# Shaping a nanobody against a Listeria HNH endonuclease

The target is an HNH endonuclease family protein from Listeria monocytogenes, possibly a single domain of it. The site is a largely helical surface with an adjoining loop, rich in acidic side chains.

Target sequence: IIADDVFLNNFSSFKTTNKLGLRYILKKINDSYSKEIAVLNDNNKIHLEHIMPIKADGWDIIKEEHEEYLWKIGNLTLLGSEYNKKSTNKIFNDKKDIYEYSEVQLTRKLLDYDEWNIDVIKERQVELAELAVNIWKV

Starting nanobody: QVQLVESGGGLVQPRGSLRLSCAASGFTFRPGVMSWYRQAPGKEREMVSTIYSRIELINYSDSVKGRFTISRDNAKNTVYLHMNSLKPEDTAVYYCNAKGRDDGPWGQGTQVTVSS

A model of the two together, with the target as the first chain:
Amino acid sequence: IIADDVFLNNFSSFKTTNKLGLRYILKKINDSYSKEIAVLNDNNKIHLEHIMPIKADGWDIIKEEHEEYLWKIGNLTLLGSEYNKKSTNKIFNDKKDIYEYSEVQLTRKLLDYDEWNIDVIKERQVELAELAVNIWKV
Amino acid sequence: QVQLVESGGGLVQPRGSLRLSCAASGFTFRPGVMSWYRQAPGKEREMVSTIYSRIELINYSDSVKGRFTISRDNAKNTVYLHMNSLKPEDTAVYYCNAKGRDDGPWGQGTQVTVSS
């Protein structure tokens, strides 16, 4: 049994390219926002969304930081396949124009951010870690 | 430049109360996570309370739970620590932090002294 502060440290620095694992974690966090089950969430239609995208040419970020944070869970959300295609490599404010139509609560929470940068990703890592503690506690 | 300014410390008798304030400015984004830490002489800095505004969660250390209350004024980017039932062991320099973890940035701190 891992102590909560050890779990929080490991989770808050967590990054991986295991897409199935990432989808599972993000789905569980998304589901914790609602006491009602989101019937419209279909795993076959829901994709991982990189908020800071894989191709970040229009983003104010250096290569080393992009590589370090791209796959941090704090830079990821879930998005329906049609919206994911439209989002692509857009800058954050343009992505929000797409996110506002999403029914994924995890993604709708992104509308509360004014900008997206490394400091924001770091903060969201901590926030997601705290939510994970509550979800996986007995 | 990020700035965190703590205030409200002072000398107080046991069982007394104090209200600490932390004004935050200079961030490139609105912080969703604000914390209070404290450091007594010869001890490591320790978490006192953290508020996670975006996920509506508040954590307290066991040593202050039930006695201290954290709150936040989002419009002013100010976090408060309401300290009641103060004990001599609460004597420390109190710091606020905008990341919720022990890795800065840090303000100058405000001294709280509870007489014995």

All structures and binding outcomes here are computed, and none comes from an assay. Numbering runs sequentially along each chain, without an antibody scheme. Each candidate makes substitutions in the current lead, initially the starting nanobody, and is compared with it.

## T to Y at position 28

Binder T28, in CDR1, only grazes target E115, N117 and D119. Checked in silico, tyrosine looks like a downgrade. No reliable pose emerges, perhaps because the ring is too bulky for this edge of the site.

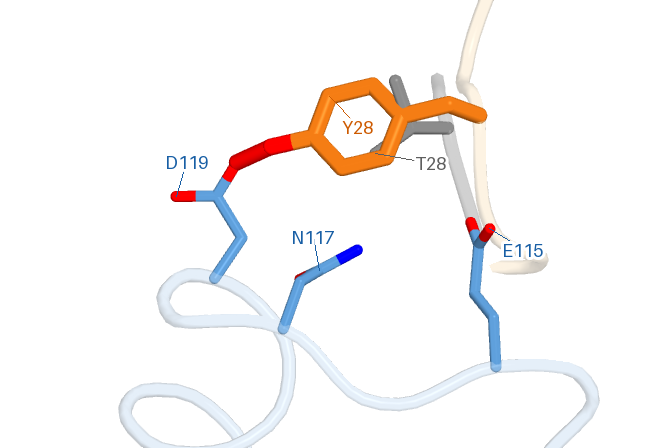
T to Y at position 28 near target E115, N117 and D119, with the old side chain gray, the new one orange and target residues blue. Each close-up shows one of several predicted models, with close polar atoms joined by dashes; the text goes by what most predictions agree on, which may be fewer bonds.

## V to R at position 33, Y to K at position 52

Binder V33 packs against target E123 and E127, and its backbone hydrogen-bonds to E123. Y52, in CDR2, packs against and hydrogen-bonds to target E130. The double mutant should bind less avidly than the current lead. Its placement is uncertain, so the added positive charge apparently cannot replace the original packing.

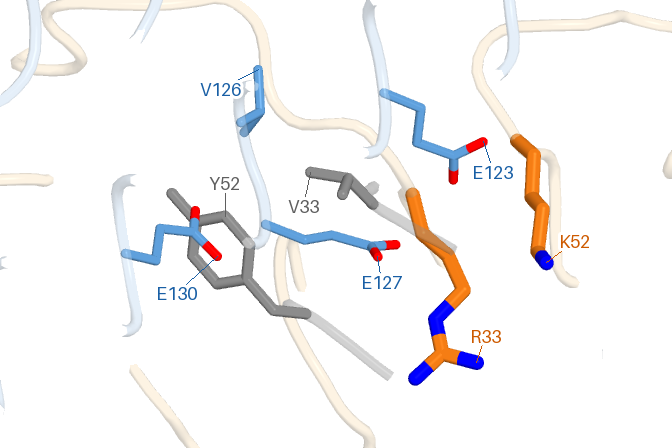
V to R at position 33 and Y to K at position 52, with target E123, V126, E127 and E130.

## F to Q at position 29, P to K at 31, V to N at 33, R to M at 54

Binder F29 lies against target E115, D119, V120 and E123, while P31 brushes E123 and V33 packs on it. R54 forms a salt bridge with target E123, packs against Y113 and E127, and hydrogen-bonds to the D112 backbone. This candidate is predicted to bind more weakly. It has no convincing pose, and no single substitution can be blamed.

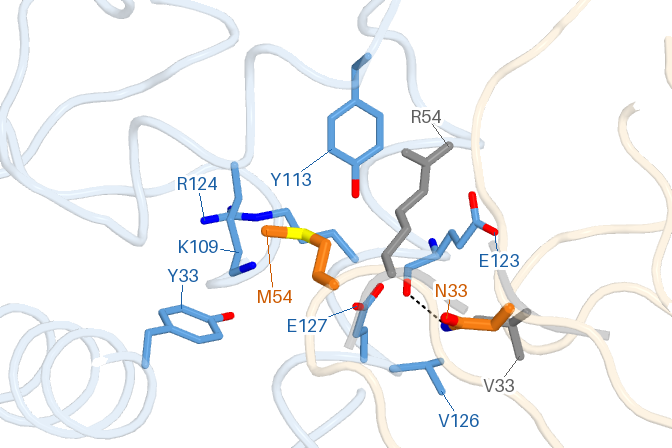
R to M at position 54 and V to N at position 33, with target Y113, E123 and E127.

## R to G at position 54, K to R at position 99

Binder R54 supplies its salt bridge and packing, whereas K99, in CDR3, hardly reaches target V126. With both substitutions, the target is expected to find the binder a looser partner. The complex is poorly defined, and losing the well-connected R54 side chain is the likelier cause.

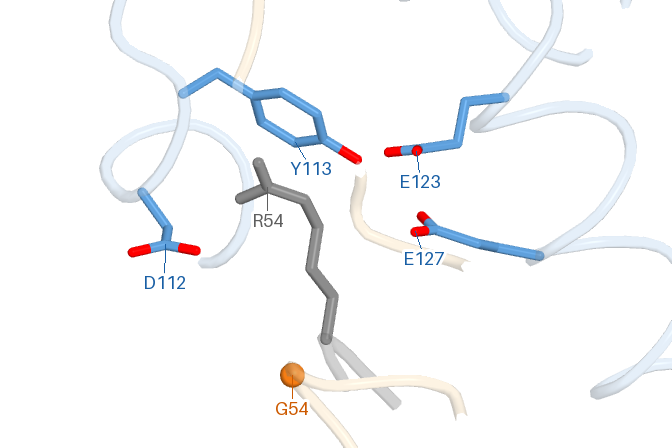
R to G at position 54, laid onto the earlier pose, with target D112, Y113, E123 and E127.

## R to K at position 30

Binder R30 hydrogen-bonds to the backbone of target D112. With lysine, predicted association is about on par with the current lead, which stays. K30 holds no steady contact, and binder F29 loses its packing on target E123. Binder R54 trades its D112 hydrogen bond for a salt bridge with target E127, which may compensate.

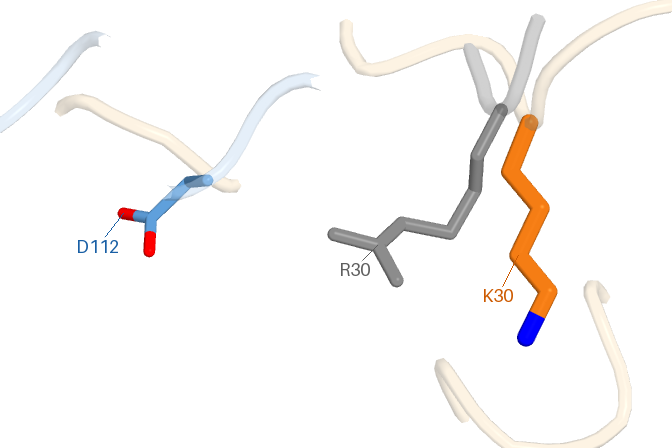
R to K at position 30, with target D112.

## R to Y at position 54, I to P at position 55

Beside the salt-bridging R54, binder I55 packs against target E127 and L131. Once tyrosine and proline are in, computed affinity is lower. No dependable pose forms; tyrosine lacks the charge, and proline may distort CDR2.

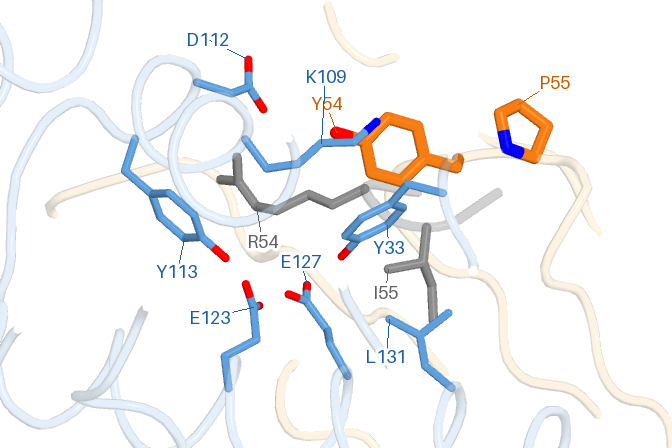
R to Y at position 54 and I to P at position 55, laid onto the earlier pose, with target Y113, E123, E127 and L131.

## V to K at position 33

Here binder V33, resting against target E123 and E127, changes alone. In silico, lysine looks like a downgrade. The binder finds no clear placement, suggesting that this position needs compact nonpolar packing despite the surrounding glutamates.

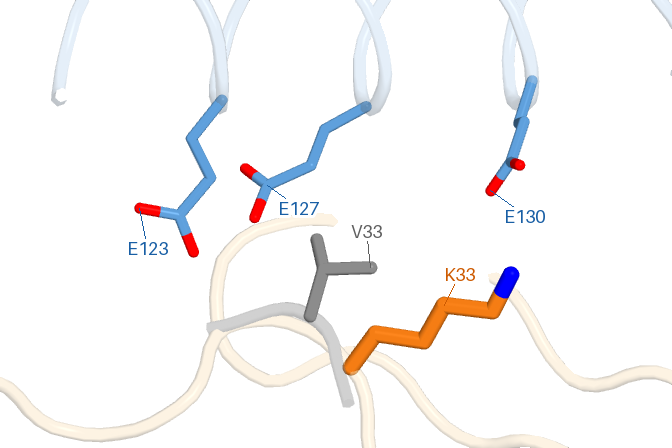
V to K at position 33, with target E123, E127 and E130.

## L to K at position 57

Binder L57 packs against target E130. The lysine mutant should bind more avidly, and it becomes the current lead. K57 keeps the packing and adds a salt bridge to E130 and a hydrogen bond to its backbone. Lysine probably suits this spot because it offers both an aliphatic stem and a charged tip. Elsewhere, binder T28 gains a hydrogen bond to target N117, and R54 exchanges its D112 hydrogen bond for a salt bridge with target E127.

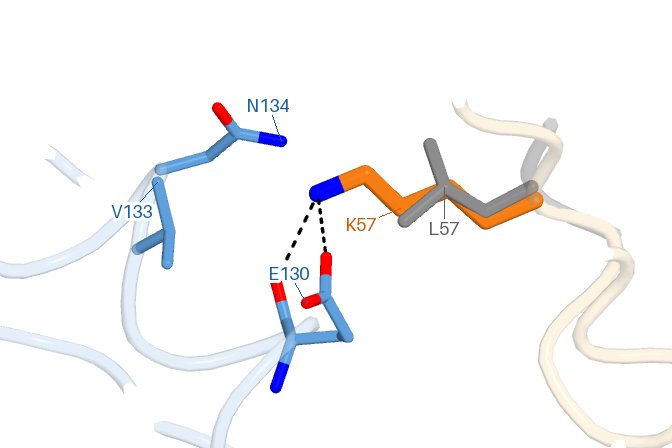
L to K at position 57, with target E130, V133 and N134.

## R to I at position 54

Binder R54 now bridges target E123 and E127 while packing against Y113. With isoleucine, the binder is predicted to bind far more weakly. No credible pose remains, presumably because a short hydrocarbon cannot pair with the carboxylates.

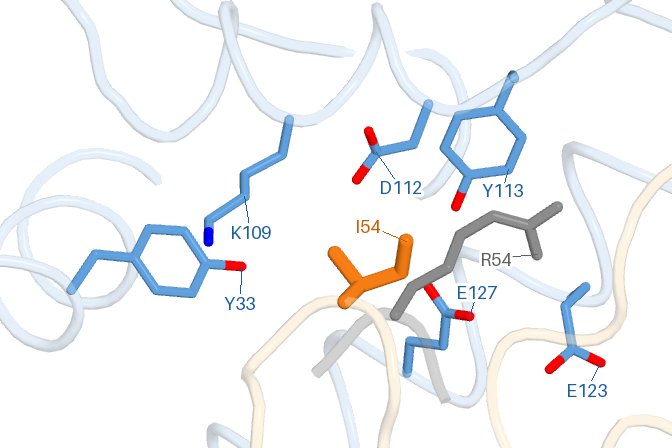
R to I at position 54, with target Y113, E123 and E127.

## P to S at position 31, K to Y at position 57

Binder P31 skims target E123, and K57 pairs with target E130. The target is expected to find this candidate a much looser partner. Its pose is unresolved, which could reflect the lost salt bridge, a floppier CDR1, or both.

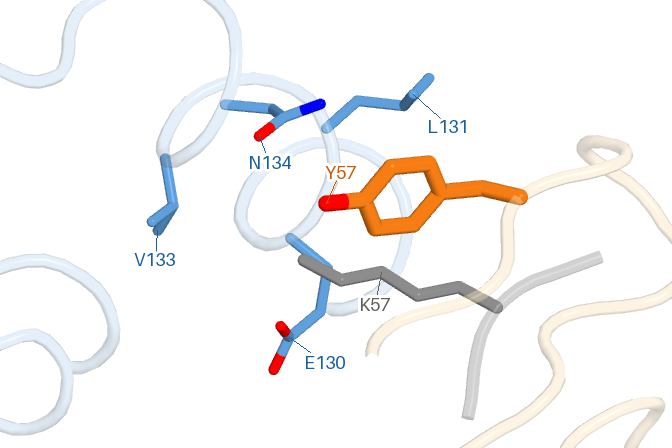
K to Y at position 57, with target E130, L131 and N134.

## T to A at position 28, Y to P at 52, I to T at 55, K to S at 57

Binder T28 hydrogen-bonds to target N117. Binder Y52, I55 and K57 all touch target E130, with I55 also reaching L131. Modelled association is strongly disfavored relative to the current lead. The binder fails to settle, plausibly because so much of its hold around E130 goes at once.

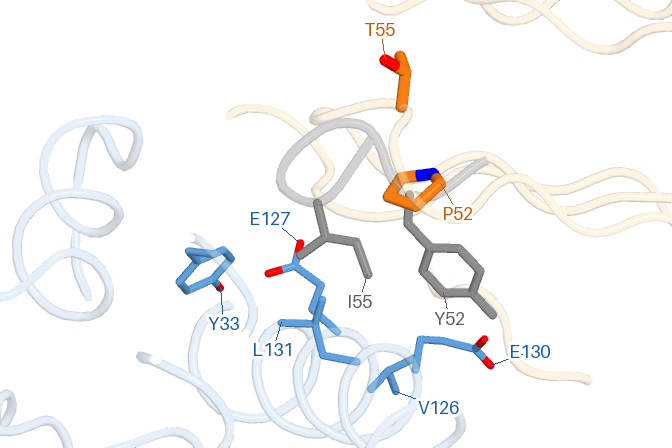
Y to P at position 52 and I to T at position 55, laid onto the earlier pose, with target E127, E130 and L131.

## Y to F at position 52

This removes the hydroxyl from binder Y52, which hydrogen-bonds to and packs against target E130. Predicted affinity is essentially unchanged, and the current lead stays. F52 packs against target V126 and E130, so the hydroxyl seems dispensable while the ring remains.

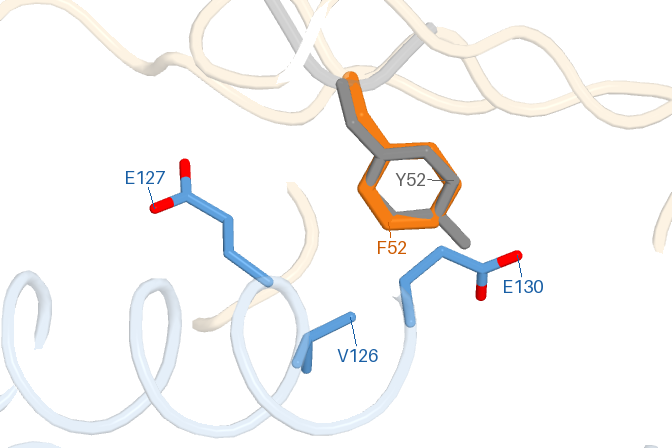
Y to F at position 52, with target V126, E127 and E130.

## T to G at position 28, Y to F at 52, K to R at 99, G to S at 100

Binder T28 and Y52 hydrogen-bond to target N117 and E130, respectively. Binder K99 sits near the like-charged target K122, and G100 grazes target V126. In silico, the combination looks like an upgrade, and it becomes the current lead.

G28 only brushes target E115, and F52 packs against target V126, E127 and E130. R99 packs against target V126 and S100 against D119. Binder R101 gains a salt bridge with target D119, while F29 comes away from target E123. Since phenylalanine alone was neutral, better CDR3 engagement may explain the gain, though no substitution can take individual credit.

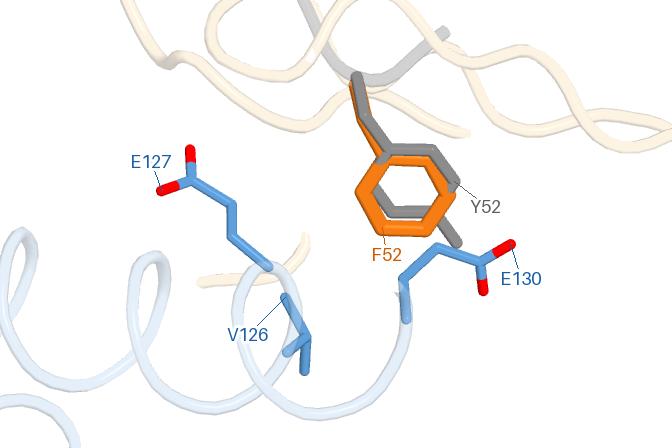
Y to F at position 52, with target V126, E127 and E130.

## R to P at position 54

Binder R54 still bridges target E123 and E127 and lies against Y113. The proline mutant should bind far less avidly. It yields no trustworthy pose, like every other replacement here, which points to the missing arginine more than to proline's rigidity.

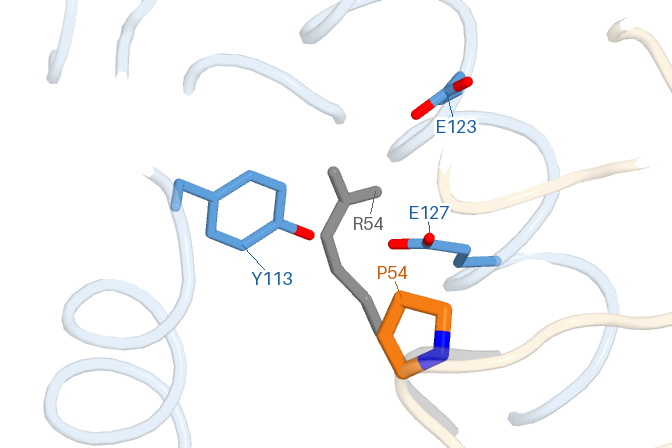
R to P at position 54, with target Y113, E123 and E127, laid onto the earlier pose.

## F to S at position 29, V to I at position 33

Binder F29 by now has no steady contact, while V33 packs against target E123 and E127. This candidate is predicted to bind far more strongly and becomes the current lead.

S29 packs against target Y113 and hydrogen-bonds to the backbone of D114 and E115. I33 adds packing on target V126 and a backbone hydrogen bond to E123. Binder R54 gains a salt bridge with target D112, and R99 packs against target D119 and E123. Binder F52 loses target V126 and E127, and N59 loses its hydrogen bond to target E130. A small polar residue and a slightly larger nonpolar one probably seat CDR1 better, but their contributions cannot be separated.

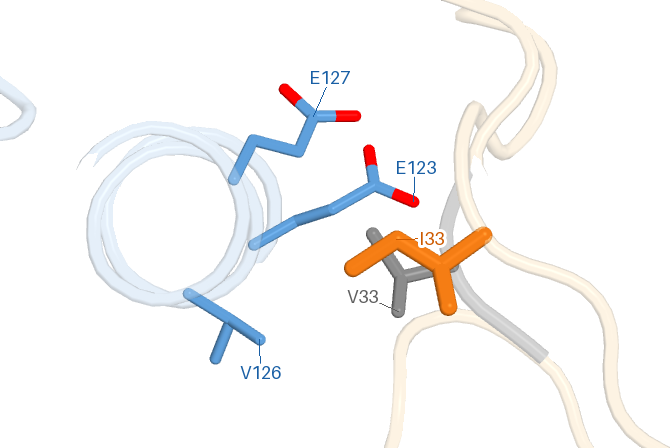
V to I at position 33, with target E123, V126 and E127.

## I to E at position 55, K to N at 57, R to A at 99, R to Y at 101

Binder I55 packs against target E127 and L131. Binder K57, R99 and R101 form salt bridges with target E130, E123 and D119, respectively, though R101 lies near target K122. The target is expected to find this candidate a much looser partner. No firm pose survives, likely because positive charges are removed and a negative one added against an acidic surface.

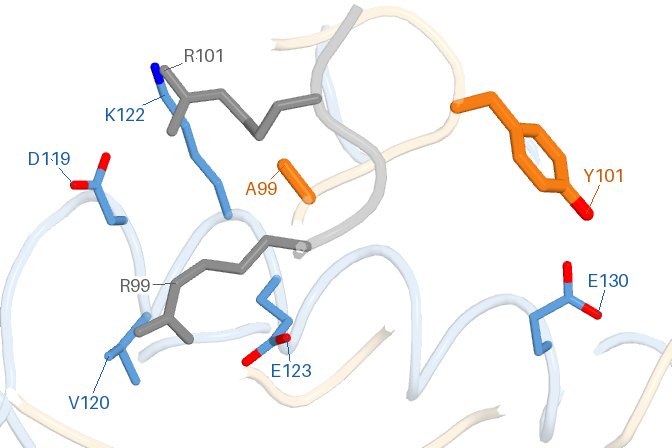
R to Y at position 101 and R to A at position 99, laid onto the earlier pose, with target D119, K122 and E123.

## The final design

The best design is the candidate that introduced S29 and I33, and it also carries G28, F52, K57, R99 and S100. It has a confidently modelled interface and is predicted to bind far better than the starting nanobody.

Final sequence: QVQLVESGGGLVQPRGSLRLSCAASGFGSRPGIMSWYRQAPGKEREMVSTIFSRIEKINYSDSVKGRFTISRDNAKNTVYLHMNSLKPEDTAVYYCNARSRDDGPWGQGTQVTVSS

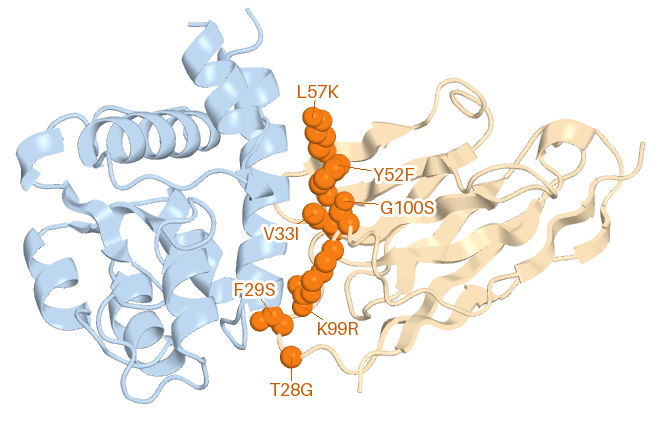
The final complex, with the target pale blue, the binder pale orange and side chains that differ from the start as orange spheres.

## What this target wants

The predictions favor long, positive side chains placed to reach the target's carboxylates. The clearest cases are binder R54, pairing with target D112 and E123, and K57, pairing with target E130. Binder R99 and R101 extend the pattern to target E123 and D119. R30 pairs with target D112, though lysine was tolerated there earlier.

Among these charges, the predictions favor nonpolar packing: binder I33 against target E123, V126 and E127, an aromatic ring at 52 against E130, and I55 against E127 and L131. Small residues at binder 28 and 29 appear to suit the edge of the site, with S29 bonding to the target loop's backbone, although both arrived alongside other substitutions.

The predictions argue against replacing R54, putting a bulky ring at 28, or putting positive charge at 33. Candidates that strip K57 or put proline into CDR2 also fare poorly, though apart from position 54 those changes were only tried in combination.